Fitting a helical minibinder to isochorismate pyruvate lyase

How does a binder grip a surface made largely of alanines and charged side chains? This helical site on isochorismate pyruvate lyase poses that problem. Alanines offer little more than methyl groups to lean on, while the acidic and basic residues around them are flexible and interact readily with water.

The target sequence is: MSDQHRITAPAGSPPAGATDGPARIAELRGAIDGLDQRIIALLAERTRVVQELTAHKTDEATVRSPDRVRQVLDRVHDLASRHGMPPEVAVGTYRSLIDELTRMQLDMLAARRAAASAGEER

The starting binder, with two helices facing the site, is: SRSLEERKREYEEKIRELKKQIRQAKIAYRRYKRKYRRARRRGGGGGRREARNARRMMRALRNYIRMLRWLLRRAQREYRRKFLGRR

In silico complex, binder last:
């Protein structure tokens, strides 16, 4: 979707070593599917850790931590570099991940407060 | 340094507390579901805003319940492994 501007014209001929393109593309998509399973499993673990951290927090100020976000993004940049990965892909991914997890944490605080209030009135 | 009996009791209390928290969260969810329905019937700009807020809280509570259930299952598995001789 973000790269749709390339669709208007075909690219030049593929490199000589790519003569069995459709079969190779299918193999690579299969490999990506396998990697996505492992990535989602790790992200699920990370999400659960973040949820447990949030259980120890009492207000929105402790959830919002610009210094911690910067620290995490710097670390991710370094990790990407050490793994030979374009750091921009890793950092961009983690910006979105942190934004969504921060929203989840704020919603979780609100839900916990609502649940506690319901128990007291019962 | 803690006895086996003390650790067992701590886990039992943890499990009991998680079950209580799930019950409370379900009560809150039902209350927001009723708020959502009332807001939808009212309509207008105010009704739509109220419905969006209620739906957001329902989603937050559903996710909170999912997290609590996961913690409960983990605690129950650990309890069986540590105190009942199961893997």
């Amino acid at each position: 979707m973000s790269d749709q501007h390339r669709i208007t014209a075909p690219a030049g001929s593929p490199p000589a070593g790519a003569t069995d393109g459709p079969a190779r593309i299918a193999e690579l998509r299969g490999a990506i599917d396998g990697l996505d399973q492992r990535i989602i499993a790790l992200l699920a673990e990370r999400t659960r850790v973040v949820q447990e951290l949030t259980a120890h927090k009492t207000d929105e100020a402790t959830v919002r931590s610009p210094d911690r976000v910067r620290q995490v993004l710097d670390r991710v940049h370094d990790l990407a570099s050490r793994h030979g990965m374009p750091p921009e892909v890793a950092v961009g991914t983690y910006r979105s991940l942190i934004d969504e997890l921060t929203r989840m944490q704020l919603d979780m605080l609100a839900a916990r407060r609502a649940a506690a209030s319901a128990g007291e009135e019962r | 340094s803690r006895s086996l009996e003390e650790r067992k009791r701590e886990y039992e209390e943890k499990i009991r507390e998680l079950k209580k928290q799930i019950r409370q969260a379900k009560i809150a969810y039902r209350r927001y579901k009723r708020k959502y329905r009332r807001a939808r019937r009212r309509g207008g700009g105010g009704g739509r805003r109220e419905a969006r807020n209620a739906r957001r809280m329902m989603r937050a509570l559903r996710n909170y319940i999912r997290m609590l259930r996961w913690l409960l299952r983990r605690a129950q598995r650990e309890y069986r492994r540590k105190f009942l001789g199961r893997r």

All structures and binding outcomes here come from computation, not measurement. Every replacement is made in the binder, and each variant is built from and compared with the running best, initially the starting design.

1. Problem: What happens with tyrosine in place of Arg30 and glutamate in place of Tyr64? Arg30 sits near a like charge, the target's Arg122, while Tyr64 rests against the target's Ala111 and Arg112. Solution: The pair is predicted to be highly damaging, and no reliable binding arrangement emerges. Trading an aromatic ring for a charge beside an alanine is a plausible cause, though either replacement could contribute.

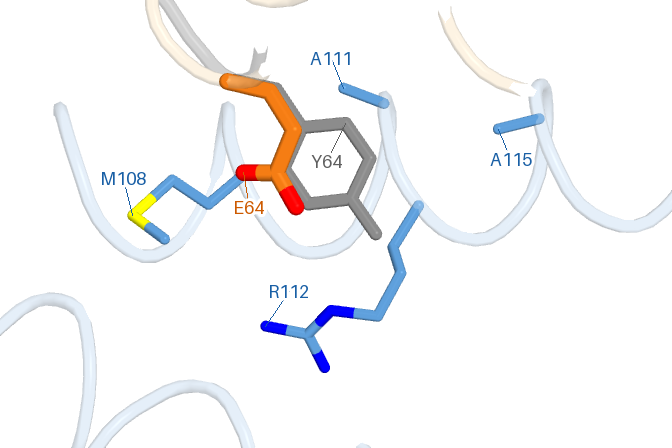
Glutamate in place of Tyr64 near the target's Met108, Ala111, Arg112 and Ala115, with the old side chain gray, the new one orange and target residues blue. The close-ups each come from a single predicted structure, whose polar contacts are dashed; the text follows the consensus of the predictions, so the two can differ.

2. Problem: Can the second helix take methionine in place of Leu61 and isoleucine in place of both Tyr64 and Leu71? Leu61 meets the target's Ala111, Tyr64 its Ala111 and Arg112, and Leu71 its Glu52. Solution: This variant is also predicted to be highly damaging, with no dependable placement on the target. All the new side chains are hydrophobic, so shape may matter as well as greasiness. No single replacement can be blamed.

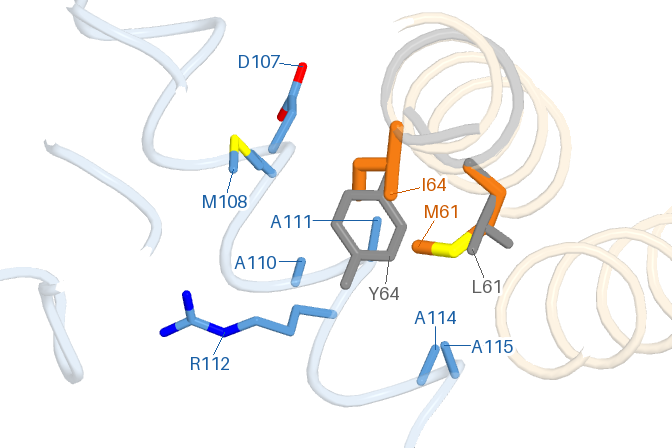
Isoleucine in place of Tyr64 and methionine in place of Leu61, overlaid on the earlier design's pose near the target's Met108, Ala111 and Arg112.

3. Problem: What about phenylalanine in place of Tyr32, proline in place of Ala60 and isoleucine in place of Leu61? The old residues respectively graze the target's Ala114, lean on its Asp107 and meet its Ala111. Solution: Together they are predicted to be damaging. Each keeps its partner, so the contacts do not explain the loss. Proline, which cannot donate a backbone hydrogen bond, may strain the helix.

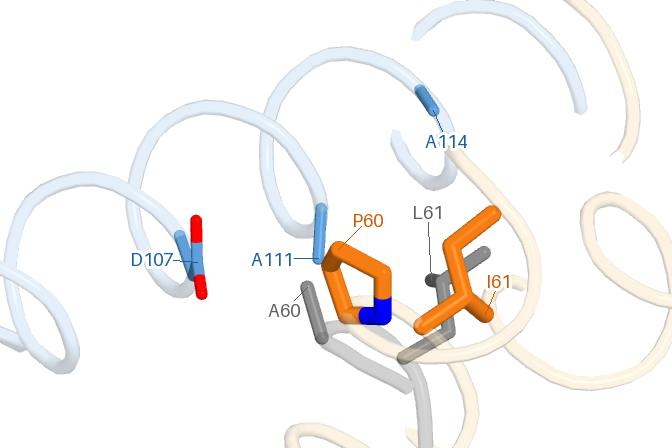
Proline in place of Ala60 and isoleucine in place of Leu61, beside the target's Asp107, Ala111 and Ala114.

4. Problem: How does the first helix respond to valine in place of Ala25 and serine in place of Ala28? Ala25 just brushes the target's Ala115, and Ala28 sits against its Ala114. Solution: The change is predicted to be highly damaging, leaving the binder's position uncertain. Alanines facing alanines suggest closely spaced helices, where either valine's bulk or serine's hydroxyl could interfere.

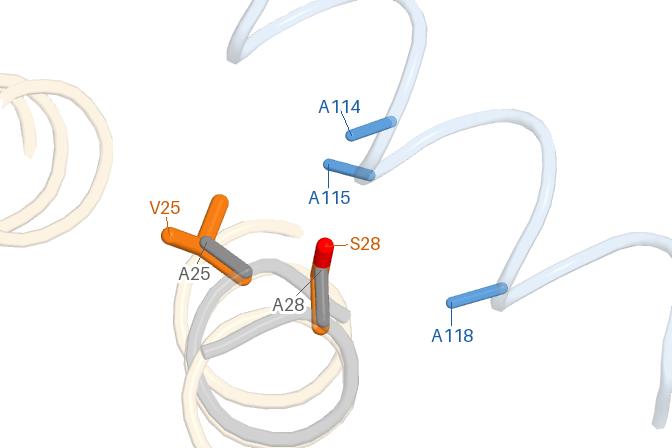
Valine in place of Ala25 and serine in place of Ala28, with the target's Ala114, Ala115 and Ala118.

5. Problem: What follows from lysine in place of Ala60 and glutamate in place of Trp70? Ala60 touches the target's Asp107, and Trp70 lies against its Arg48. Solution: The combination is predicted to be advantageous and becomes the running best. Lys60 keeps the contact with Asp107 and adds a salt bridge, while Glu70 finds no lasting partner. The binder's Met57 leaves the target's Ala110, and the binder's Arg74 swings from the target's Glu52 to the like-charged Arg48. The new bridge may explain the gain, but the replacements are not tested separately.

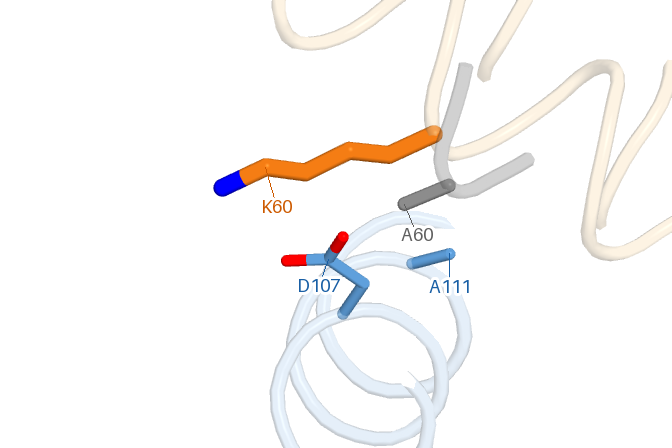
Lysine in place of Ala60, with the target's Asp107 and Ala111.

6. Problem: What does isoleucine in place of Met67 do? In the running best, this methionine reaches the target's Gln51, Met104 and Met108. Solution: It is predicted to be advantageous and is carried forward. Ile67 keeps Gln51 and Met108 but no longer reaches Met104, so added contacts cannot explain the gain. A shorter, stiffer side chain may fit with less loss of freedom.

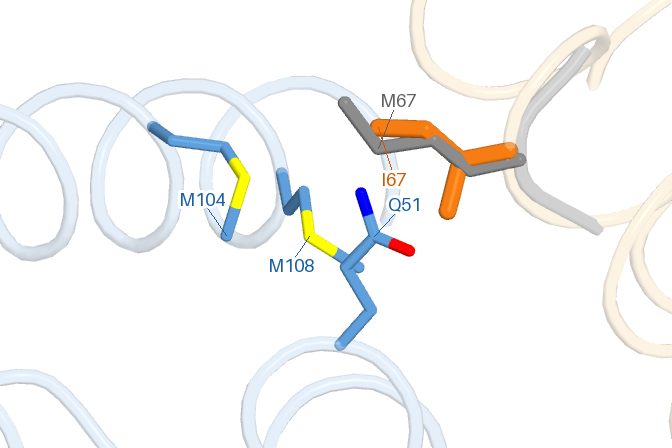
Isoleucine in place of Met67, among the target's Gln51, Met104 and Met108.

7. Problem: How does the binder fare with glutamate in place of Ala25, which only skims the target's Ala115? Solution: This lone replacement is predicted to be highly damaging, and the modelled complex becomes unreliable. The alanine's faint contact may conceal a tight space, poorly suited to a longer side chain whose charge needs water.

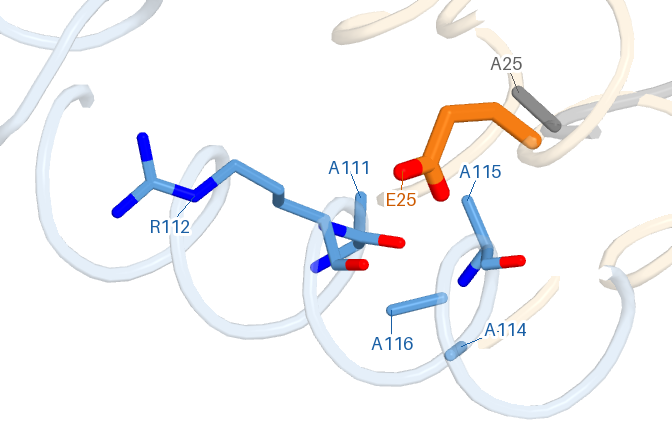
Glutamate in place of Ala25, overlaid on the earlier design's pose near the target's Ala111, Arg112 and Ala115.

8. Problem: Does methionine in place of Leu68 make a difference? This second-helix leucine makes only glancing contact with the target's Ala55. Solution: The replacement is predicted to be tolerated, with no real change, and is not kept. Met68 settles more fully against Ala55, but its greater flexibility may offset the closer fit.

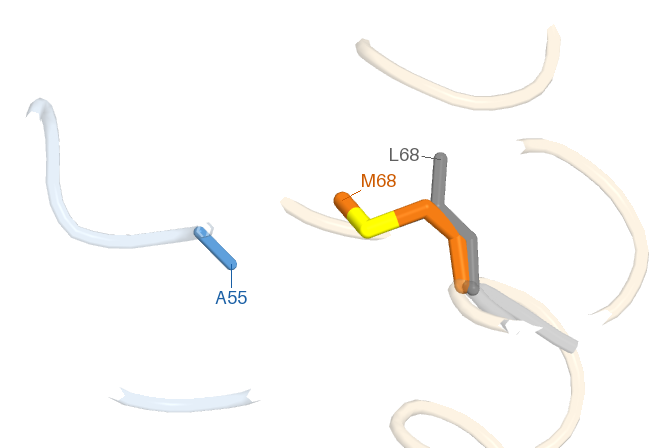
Methionine in place of Leu68, next to the target's Ala55.

9. Problem: What comes of glutamate in place of Lys14, serine in place of Ala25 and arginine in place of Ile27? Lys14 forms a salt bridge with the target's Glu52, Ala25 brushes its Ala115, and Ile27 rests on its Ala118. Solution: The set is predicted to be tolerated, and the running best stands. Glu14 lies near the like-charged Glu52 but hydrogen-bonds to the target's His56, perhaps in compensation. Ser25 still brushes Ala115, Arg27 grazes the target's Ala118 and Gly119, and the binder's Arg31 slips off Ala118. Serine seems small enough for position 25.

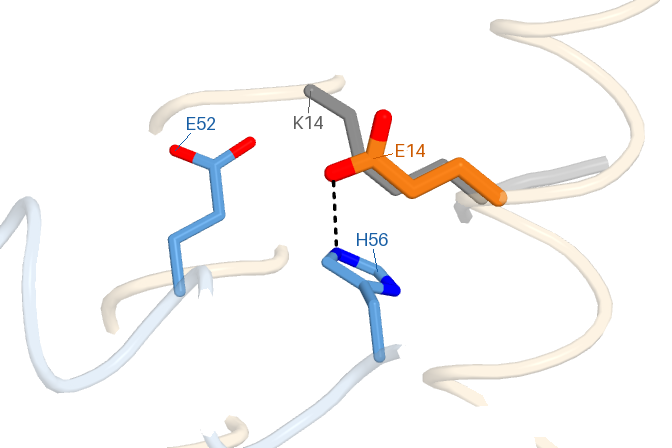
Glutamate in place of Lys14, with the target's Glu52 and His56.

10. Problem: Suppose glutamate in place of Lys14 and arginine in place of Ile27 come with glutamine in place of Arg31? Lys14 pairs with the target's Glu52, Ile27 and Arg31 both touch its Ala118, and Arg31 bridges to its Glu121. Solution: Again the variant is predicted to be tolerated, and nothing is adopted. Glu14, still near Glu52, leans on and hydrogen-bonds to the target's His56. Arg27 and Gln31 both touch Ala118, with Arg27 hydrogen-bonding to its backbone and Gln31 to Glu121. Hydrogen bonds may be standing in for the lost salt bridges.

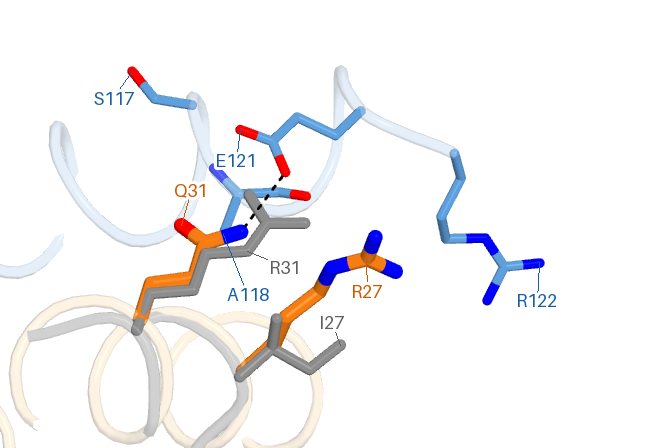
Glutamine in place of Arg31 and arginine in place of Ile27, near the target's Ala118, Glu121 and Arg122.

11. Problem: What is the effect of arginine in place of Lys14, leucine in place of Ala25 and valine in place of Ile27? The outgoing residues meet the target's Glu52, Ala115 and Ala118, respectively. Solution: The trio is predicted to be highly damaging. Arg14 preserves the salt bridge, but Leu25 contacts the target's Ala111 and Val27 has no stable partner. The binder's Gln24 loses the target's Ala115 and Gly119, its Ala28 gains Ala115, and its Tyr32 and Met57 meet the target's Ala114. This suggests a shifted helix, perhaps pushed by leucine's bulk.

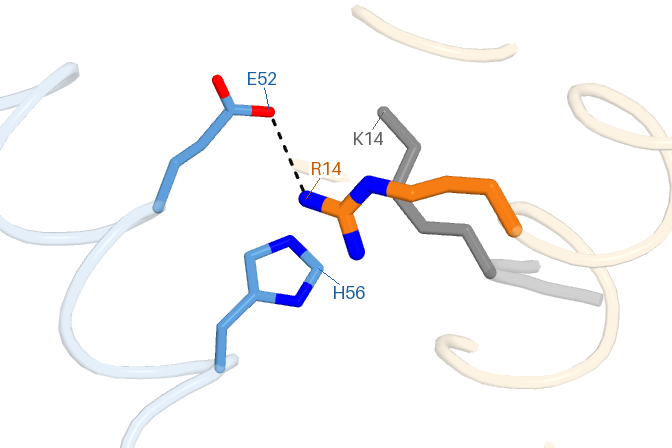
Arginine in place of Lys14, with the target's Glu52 and His56.

12. Problem: How does arginine in place of Ala25 behave, given that alanine's light touch on the target's Ala115? Solution: On its own it is predicted to be highly damaging, with no trustworthy bound structure. Both charges now fare badly here, as do variants carrying valine or leucine, while serine is accepted. Size is the likeliest common cause.

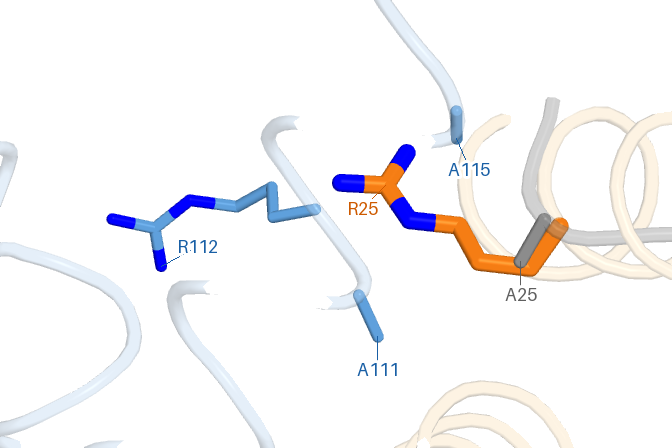
Arginine in place of Ala25, with the target's Ala111, Arg112 and Ala115.

13. Problem: What happens with glutamate in place of Leu61, which lies against the target's Ala111? Solution: The replacement is predicted to be highly damaging, and the binder finds no convincing position. It probably removes a hydrophobic contact and forces a carboxylate against methyl groups that cannot make up for lost water.

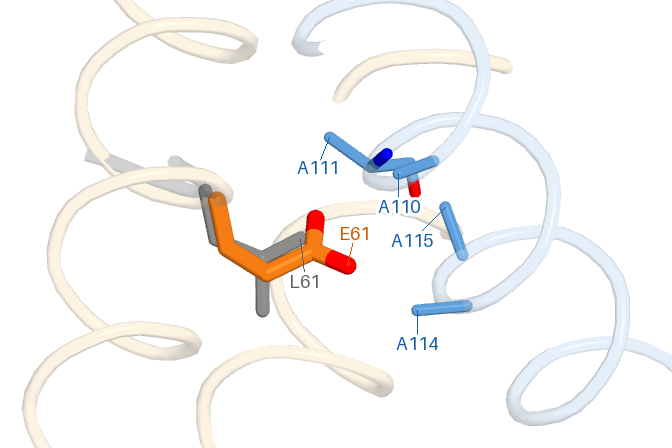
Glutamate in place of Leu61, overlaid on the earlier design's pose near the target's Ala110, Ala111, Ala114 and Ala115.

14. Problem: What about serine in place of Ala25, isoleucine in place of Leu71 and lysine in place of Arg74? Ala25 skims the target's Ala115, Leu71 touches its Gln51 and Glu52, and Arg74 presses against its like-charged Arg48. Solution: This variant is predicted to be advantageous and becomes the running best. Ser25 keeps the light contact, Ile71 rests on Glu52, and Lys74 forms a salt bridge with Glu52. Exchanging repulsion for attraction is a likely contributor, though no replacement is isolated.

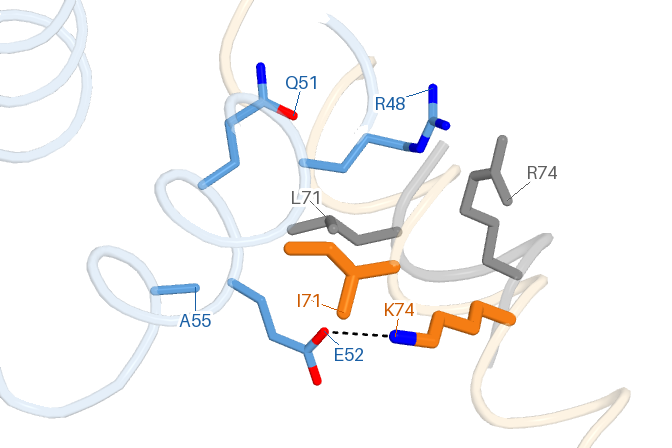
Isoleucine in place of Leu71 and lysine in place of Arg74, with the target's Arg48, Gln51, Glu52 and Ala55.

15. Problem: What results from histidine in place of Arg31 and isoleucine in place of Lys60? Arg31 touches the target's Ala118 and bridges to its Glu121, while Lys60 bridges to its Asp107. Solution: The pair is predicted to be tolerated and is not carried forward. His31 makes no persistent contact, and Ile60 lies against the target's Asp107 and Ala111. The binder's Arg56 takes over the bridge to Asp107, which may cushion the loss of lysine.

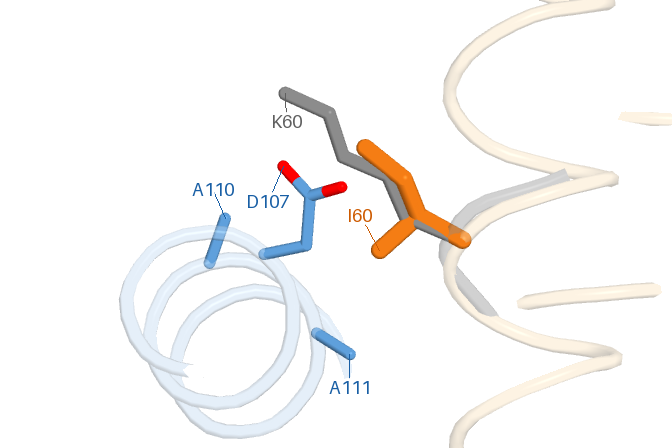
Isoleucine in place of Lys60, with the target's Asp107, Ala110 and Ala111.

16. Problem: How does arginine in place of Ile71 compare, where isoleucine rests on the target's Glu52? Solution: It is predicted to be damaging, so the running best stays. Arg71 forms a salt bridge with Glu52, but the binder's Lys74 loses its own. The arginine appears to displace an existing partner while giving up a compact hydrophobic contact.

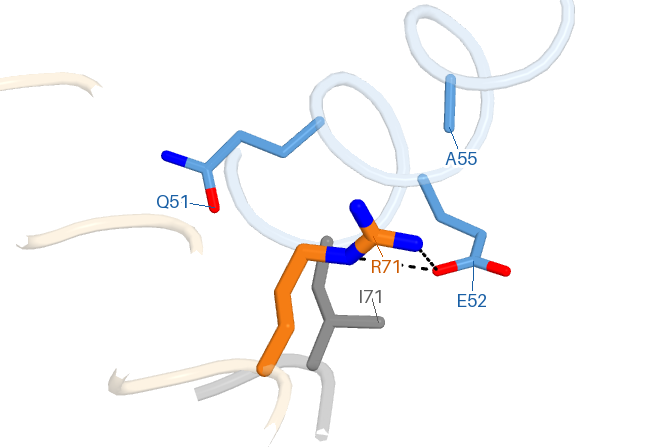
Arginine in place of Ile71, with the target's Gln51, Glu52 and Ala55.

The overall best is variant 14, which carries Ser25, Lys60, Ile67, Glu70, Ile71 and Lys74. It is predicted to bind far better than the starting design, with a confidently modelled interface.

Its sequence is: SRSLEERKREYEEKIRELKKQIRQSKIAYRRYKRKYRRARRRGGGGGRREARNARRMMRKLRNYIRILREILRKAQREYRRKFLGRR

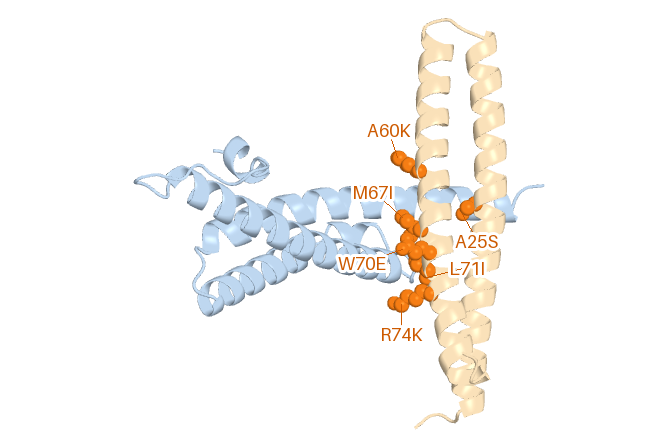
The final complex, with the target pale blue, the binder pale orange and side chains that differ from the start shown as orange spheres.

What does this target want from a binder? The predictions favor a close hydrophobic fit along its alanine-rich helix. The binder's Leu61 and Tyr64 cover the target's Ala111, and Ile67 meets its Gln51 and Met108. On the first helix, the binder's Gln24, Ile27 and Ala28 follow the target from Ala114 to Gly119, and position 25 should stay as small as alanine or serine.

Around that core, the predictions favor positive partners for the target's acids: the binder's Lys60 for Asp107, and its Lys74 for Glu52, with a hydrophobic residue at 71. Binder positions 14, 27, 31 and 68 appear more forgiving. The predictions argue against bulk at 25, a negative charge at 61 and an arginine at 71 competing for Glu52. Less directly, since those replacements come with others, they also discourage proline at 60 and giving up Tyr64.